The binder, an antibody Fv, covered a surface of a Burkholderia phage tail protein where helices and connecting loops presented a mixture of hydrophobic side chains, charged groups and exposed backbone. Every structure and binding outcome described here was computed, and none was measured.

Target sequence: MNKEQIFAAITPATHQEPIKALGGAKLRFKELSGDARESLTRNMGDDFSNARFEALVVVSTVVDDRDNPMFTLDDVAALRKSRATAISEMAAVSMRINNIGAAAEADAAKN

Starting Fv: VH: QVQLLESGAELARPGASVKLSCKASGYTFTNDFLQWVRQRPGQGLEWIGAILPDFGYIRYSQKFKGKATLTADTSSSTASMQLSSLASEDSAVYYCARQSRFYDYWGQGTSVTVSS VL: DIQMTQSPSSLSASLGGKVTITCKANQDIYGYIAWYQHKPGKGPRLLIYYASKLQSGISSRFSGSGSGRDYSFSISNLEPEDAATYYCLQIYNDPSTFGGGTKLEIK

Computed backbone of the complex, before any changes:
Amino acid sequence: MNKEQIFAAITPATHQEPIKALGGAKLRFKELSGDARESLTRNMGDDFSNARFEALVVVSTVVDDRDNPMFTLDDVAALRKSRATAISEMAAVSMRINNIGAAAEADAAKN
Amino acid sequence: QVQLLESGAELARPGASVKLSCKASGYTFTNDFLQWVRQRPGQGLEWIGAILPDFGYIRYSQKFKGKATLTADTSSSTASMQLSSLASEDSAVYYCARQSRFYDYWGQGTSVTVSS
Amino acid sequence: DIQMTQSPSSLSASLGGKVTITCKANQDIYGYIAWYQHKPGKGPRLLIYYASKLQSGISSRFSGSGSGRDYSFSISNLEPEDAATYYCLQIYNDPSTFGGGTKLEIK
Repeated sequence: MNKEQIFAAITPATHQEPIKALGGAKLRFKELSGDARESLTRNMGDDFSNARFEALVVVSTVVDDRDNPMFTLDDVAALRKSRATAISEMAAVSMRINNIGAAAEADAAKN
Repeated sequence: QVQLLESGAELARPGASVKLSCKASGYTFTNDFLQWVRQRPGQGLEWIGAILPDFGYIRYSQKFKGKATLTADTSSSTASMQLSSLASEDSAVYYCARQSRFYDYWGQGTSVTVSS
Repeated sequence: DIQMTQSPSSLSASLGGKVTITCKANQDIYGYIAWYQHKPGKGPRLLIYYASKLQSGISSRFSGSGSGRDYSFSISNLEPEDAATYYCLQIYNDPSTFGGGTKLEIK
């Protein structure tokens, strides 16, 4: 495997997943790059909120059909005030594809 | 099966330090926050802090800043908490817990007794 | 910090009966609440998460409800093994905070 093949294989992929809270509509979730994971950490700050964390994960990963961000940081406040079950469902998908706090679904499968 | 196995009971003198460990198995250790909670005798549960091993991201309750230090060793799937400058009020049972969406699996608890 | 006021602090009930425990937060927590059973010598056990969702492997005798600041937890058809201390936990904002606990005795 050469350098070009390696970079192609490690390029962040996009995953399409149905969201029950959206009536089964599929959203696109992009894997976080190393830089994006670092940015997510910086944006969490010192005053942690699970609602804010989930909103940040959604903002960082949900993309449109051209892989452009669906949301910006300006949307975090509105996302935090949206239906919690919907935001948490989207965040759970984002976390699962990025191996961040997504073990609940894996644990259910192991049980 | 998800399992969190905590280290054995500790007996310490005032002013000493102890290091408690929590070994995880049955899930991907690096991907979930690992929480620390204590219960002092006759009291309720009290959150200490959390670590996300993949990022090295650590959160502390303000009460425990300077008292507790959280670390994780991804090669051994082990989270640790060092308690420093121990006093009698630090005598408690200390739990680790995994947070997926909520704290869904807990260790059995480690008893720490601080006595002169 | 979010205060979780849990009521009652203790409760005695008969086999086959039903009990309800409440937690009131001092601010909205948007369903980021769970309910735990705690027995001496063991780690707490998750029963209900996200206000109303039943944890895998937990009896449907346990239920939860509520929104905003006001949340309830119920155990129906009480069994002897339900004798324990029960806690709510909010994880909406740090520090995560527990209710004061409810010690349930089965008479």

Residues are numbered sequentially along each chain. Binder residues carry HC (heavy chain) or LC (light chain), and unprefixed residues belong to the target. Each variant was built on and compared with the baseline, the best design up to that point.

## Variant 1

Given HC D32F + HC S100G, the variant was expected to bind about as well as the starting design, which remained the baseline. In CDR-H1, HC D32 had packed against G101 and hydrogen-bonded to the A102 backbone. Phenylalanine exchanged that bond for contact with A103, perhaps an even trade. In CDR-H3, glycine gave up only glancing contacts with G101 and A103.

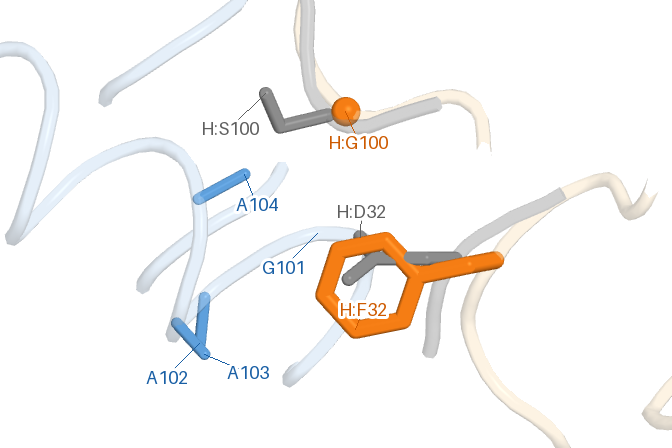
HC D32F + HC S100G beside G101–A104, with old side chains in gray, new ones in orange and target residues in blue. These views use one predicted model apiece and draw its polar contacts as dashes; only those that persist from model to model count as bonds in the text.

## Variant 2

The LC Y32T + LC Y50S variant was predicted to lose affinity. LC Y32 in CDR-L1 had lain against N50, A51 and E54, hydrogen-bonding to the last, while LC Y50 in CDR-L2 had touched and hydrogen-bonded to S88. The variant could not be placed reliably on the target. The shorter side chains probably lacked the reach of the two rings.

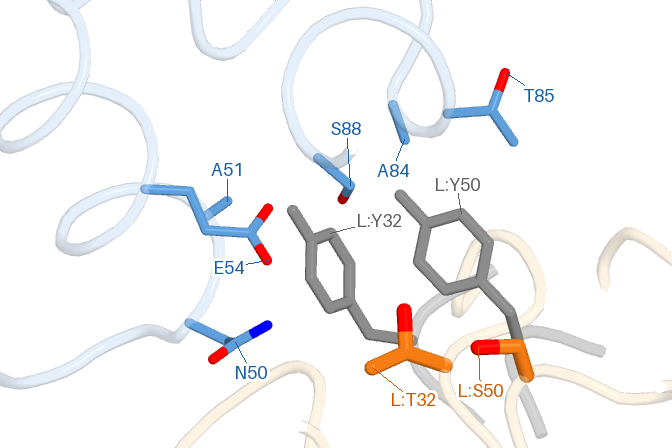
LC Y32T + LC Y50S near N50, A51, E54 and S88.

## Variant 3

With HC D54N + LC I91T, modelled target engagement improved greatly. In CDR-H2, HC position 54 exchanged its salt bridge with R37 for a hydrogen bond from its own backbone. In CDR-L3, LC T91 still packed against N50, as isoleucine had, but now formed backbone-to-backbone bonds with both N50 and A51. Elsewhere, HC F33 reached F53 and HC R59 engaged D46, while LC Y32 released E54.

The smaller threonine may have let the loop sit closer, although neither mutation was tested alone. Both entered the baseline.

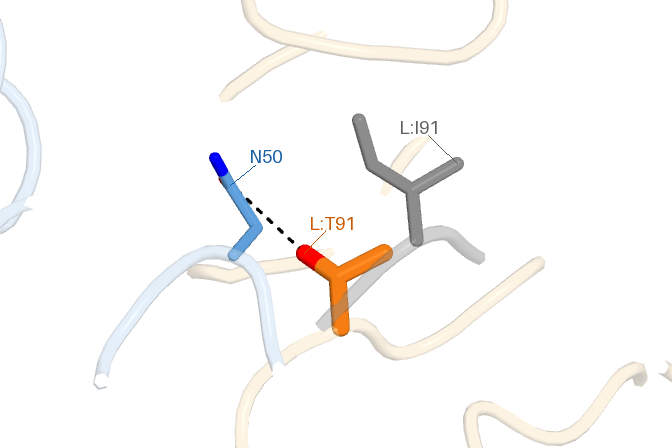
LC I91T beside N50.

## Variant 4

As a result of HC Y105H + LC G31F, predicted affinity decreased. Histidine lost the tyrosine's faint contact with D107, and phenylalanine merely brushed A84, as glycine had. LC Y32 even recovered its hydrogen bond to E54, so the contacts did not explain the decline.

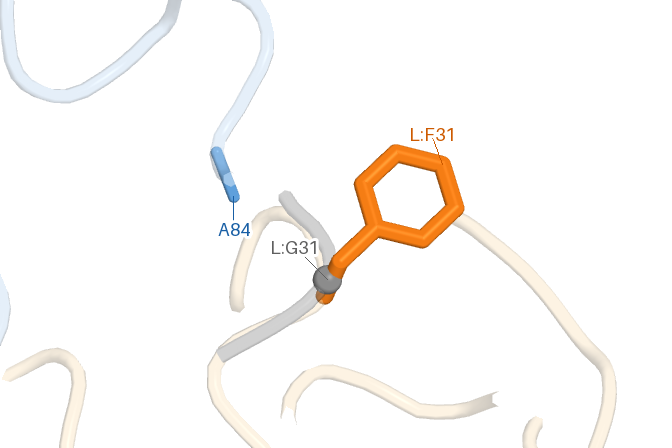
LC G31F beside A84.

## Variant 5

Given HC F33Y + LC Y32E, the variant was expected to fall far short of the baseline, and its placement was uncertain. HC F33 had rested against F48 and F53, and LC Y32 against A51 and A84. A hydroxyl among aromatic rings, or a carboxylate against alanines, could have carried a desolvation cost.

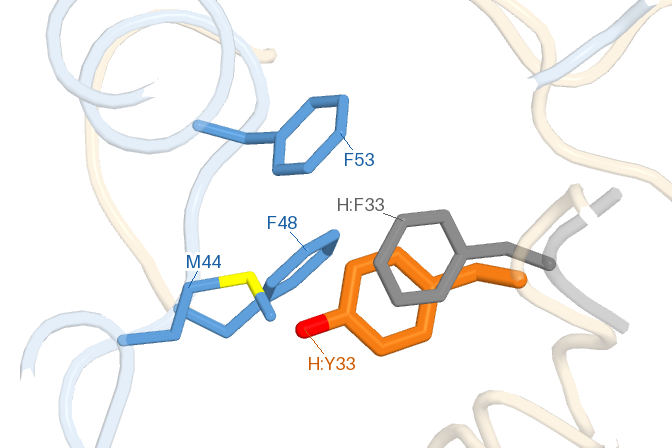
HC F33Y, laid onto the baseline pose, with M44, F48 and F53.

## Variant 6

The HC Y27Q + HC S100G + LC Y32I variant was predicted to lose much affinity and gave no dependable pose. The original side chains had packed against A103, A104 and the A51/A84 pair, respectively. Since HC S100G had been tolerated in variant 1, the lost tyrosines were likelier causes. Isoleucine is hydrophobic but lacks a ring's broad face.

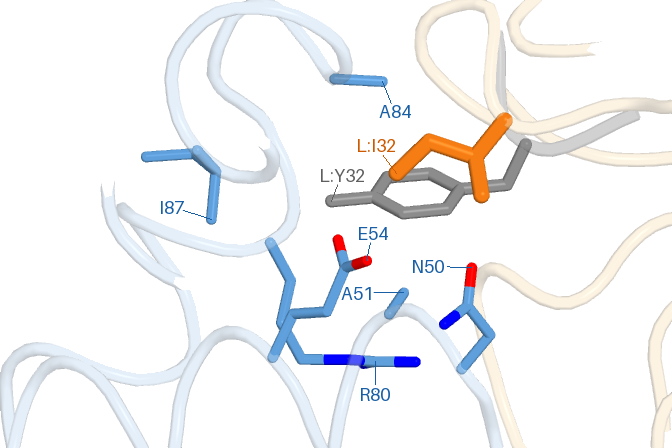
LC Y32I, laid onto the baseline pose, near A51, E54 and A84.

## Variant 7

With HC Y57T + LC Y32F + LC Y92R, modelled engagement was greatly reduced, and no reliable pose emerged. HC Y57 had covered M44 and F48 and hydrogen-bonded to the G45 backbone. LC Y92 had packed against A51 and R80. Threonine offered less hydrophobic surface, and arginine risked repulsion from R80. These changes obscured any effect of removing the LC Y32 hydroxyl, which left its ring intact.

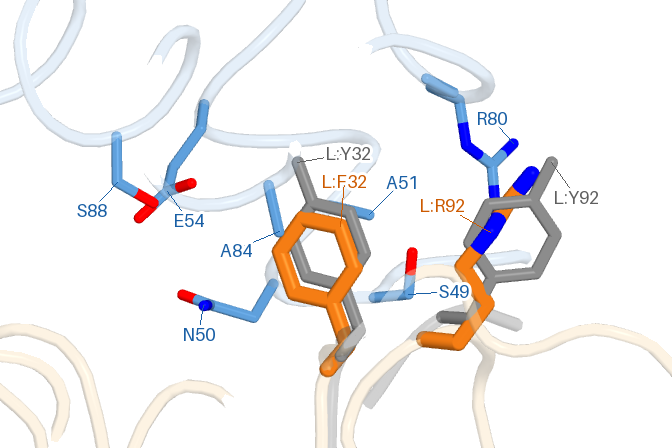
LC Y32F + LC Y92R near A51, R80 and A84.

## Variant 8

As a result of HC F33L + LC N93T, computed affinity fell. Leucine retained F48 but no longer reached F53. Threonine lost the asparagine's hydrogen bond to R80 and only grazed that residue and S49. HC S100 also left A104. Both replacements seemed too short to preserve the original interactions.

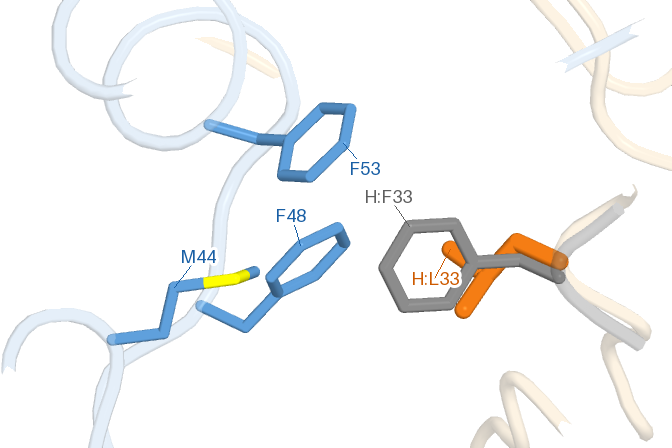
HC F33L with M44, F48 and F53.

## Variant 9

Given HC Y57F + LC Y92F, the variant was expected to roughly equal the baseline, and it was not adopted. HC F57 lost F48 and the bond to G45 but packed against L40, T41, M44 and F53. LC F92 preserved the tyrosine's packing and its backbone bonds to S49 and R80. Elsewhere, HC R59 lost its bond to D46, and HC S100 left A104. Both hydroxyls appeared dispensable while the rings remained.

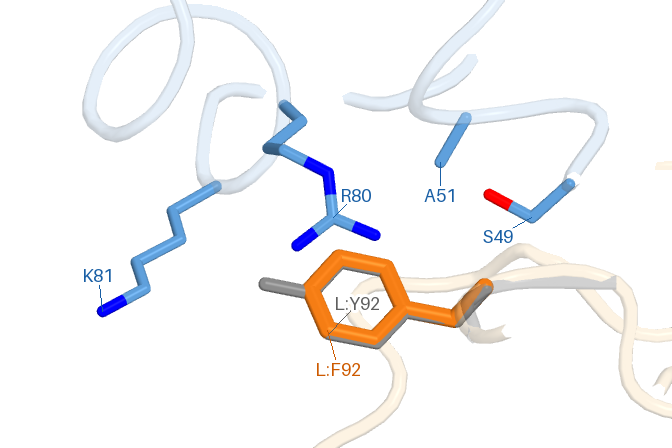
LC Y92F with S49, A51, R80 and K81.

## Variant 10

The HC Y27L + HC D32F + HC Y57F variant was predicted to gain affinity. Leucine lost contact with A103. HC F32 and HC F57 kept their predecessors' packing, against G101 and M44/F48 respectively, but gave up hydrogen bonds to the G101 and G45 backbones.

These losses did not explain the gain, though burying fewer polar groups might have helped. Each phenylalanine had appeared in an earlier neutral variant, so no single mutation could be credited. All three entered the baseline.

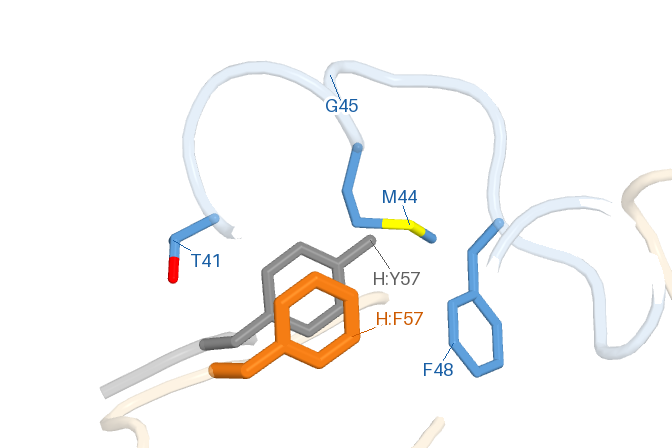
HC Y57F with T41, M44, G45 and F48.

## Variant 11

With HC F33W + HC R98K, modelled engagement dropped sharply. Tryptophan kept F53 but lost F48, and lysine lost the arginine's slight contact with E105. The binder shifted, making some new contacts but separating HC N31 from N99, HC F32 from G101 and HC W47 from F48. The larger indole may have fitted poorly where phenylalanine had spanned both target rings.

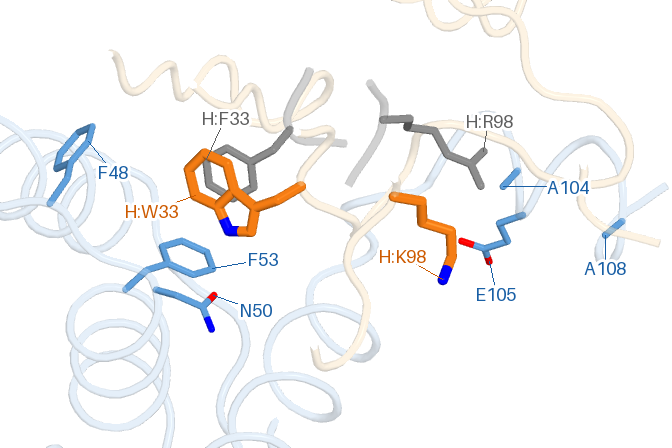
HC F33W + HC R98K with F48, F53 and E105.

## Variant 12

As a result of LC Y30E + LC Y92R + LC D94G, predicted affinity decreased steeply. Glutamate only skimmed R80, K81 and A84, whereas tyrosine had packed against K81. LC R92 kept its backbone bonds but replaced ring packing with a positive charge near R80. Glycine removed an acid from beside D47 and formed a backbone bond with F48, but lost packing on both. The pose shifted, and LC T91 lost its bond to A51. Lost packing and new repulsion probably outweighed any relief near D47.

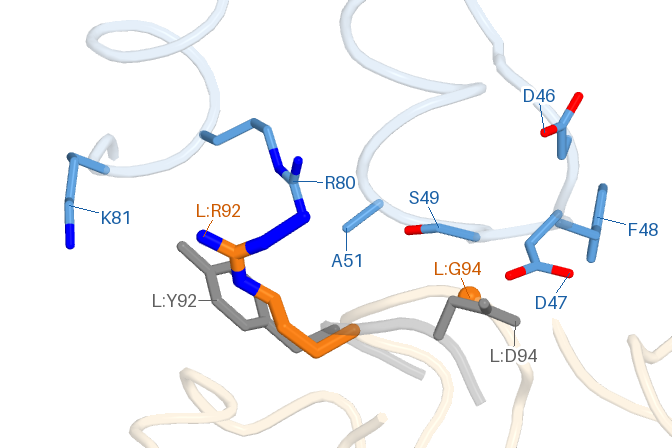
LC Y92R + LC D94G with D47, F48, S49 and R80.

## Variant 13

Given HC F32R + HC R101I, the variant was expected to bind far more weakly than the baseline. Arginine only brushed G101 and A103, losing the ring's packing against G101. Isoleucine lost the backbone hydrogen bond that HC R101 had made to N50. New light-chain contacts with F48, N50 and E54 apparently did not compensate.

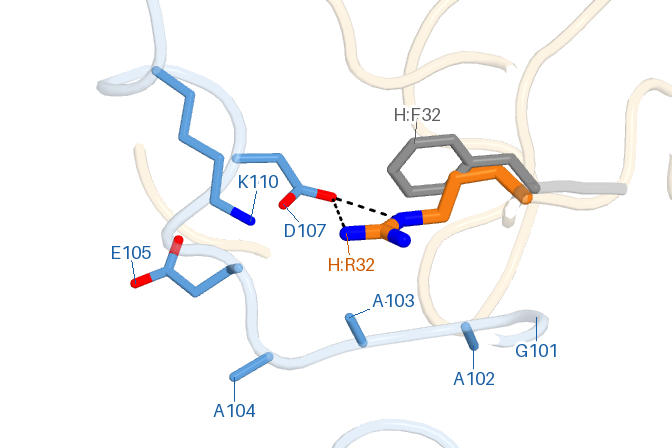
HC F32R near G101, A102 and A103.

## Variant 14

The LC Y30T + LC Y32K variant was predicted to suffer a large loss of affinity, and its pose was unresolved. The tyrosines had covered K81 and the A51/A84 pair, respectively. Short threonine and flexible, charged lysine were probably poor substitutes for their flat surfaces.

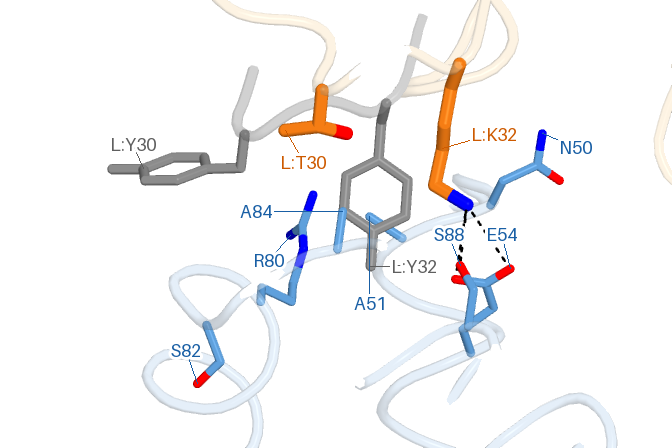
LC Y30T + LC Y32K near A51, R80 and A84.

## Variant 15

With HC A50M + LC S96L, modelled engagement rose greatly. In CDR-H2, methionine packed against F48, as alanine had, but offered more hydrophobic surface. In CDR-L3, leucine reached S49, where serine had made no lasting contact. HC R59 gained contact with D47 and LC D94 bonded to the F48 backbone, while HC Q99 and HC R101 lost their bonds to N50. Together, the larger side chains probably filled space around the F48–S49 loop. Both were kept.

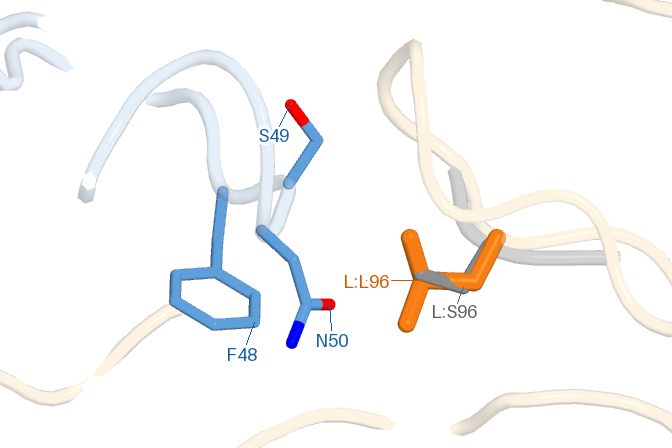
LC S96L with F48, S49 and N50.

## What the target wanted

Variant 15 was the best design overall, with a confidently modelled interface and far better predicted binding than the start. It carried HC Y27L + HC D32F + HC A50M + HC D54N + HC Y57F + LC I91T + LC S96L.

Final Fv: VH: QVQLLESGAELARPGASVKLSCKASGLTFTNFFLQWVRQRPGQGLEWIGMILPNFGFIRYSQKFKGKATLTADTSSSTASMQLSSLASEDSAVYYCARQSRFYDYWGQGTSVTVSS VL: DIQMTQSPSSLSASLGGKVTITCKANQDIYGYIAWYQHKPGKGPRLLIYYASKLQSGISSRFSGSGSGRDYSFSISNLEPEDAATYYCLQTYNDPLTFGGGTKLEIK

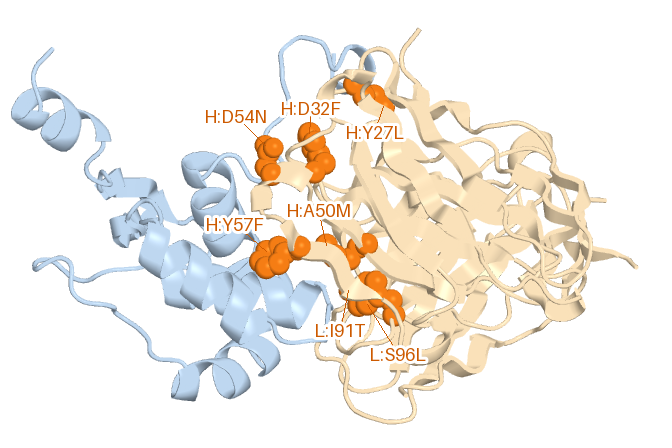
The final complex, with the target in pale blue, the binder in pale orange and mutated side chains as orange spheres.

The predictions favored hydrophobic cover for L40, M44, F48 and F53, supplied by HC F33, HC W47, HC M50, HC F55 and HC F57, with LC L96 against S49. They also favored a snug CDR-L3, with threonine at LC 91 making backbone bonds to N50 and A51, and a ring at LC 92 and asparagine at LC 93 facing R80. Tyrosines at LC 30, 32 and 50 covered K81, A51/A84 and E54/S88, respectively, while HC N31 and HC F32 held the N99–A103 loop. The salt bridge to R37 was dispensable.

Although mutations were always tested in combination, the predictions argued against replacing HC F33 or LC Y32, losing the ring at HC 57, or placing arginine at HC 32 or LC 92. They favored close-fitting nonpolar side chains and backbone hydrogen bonds over added charge.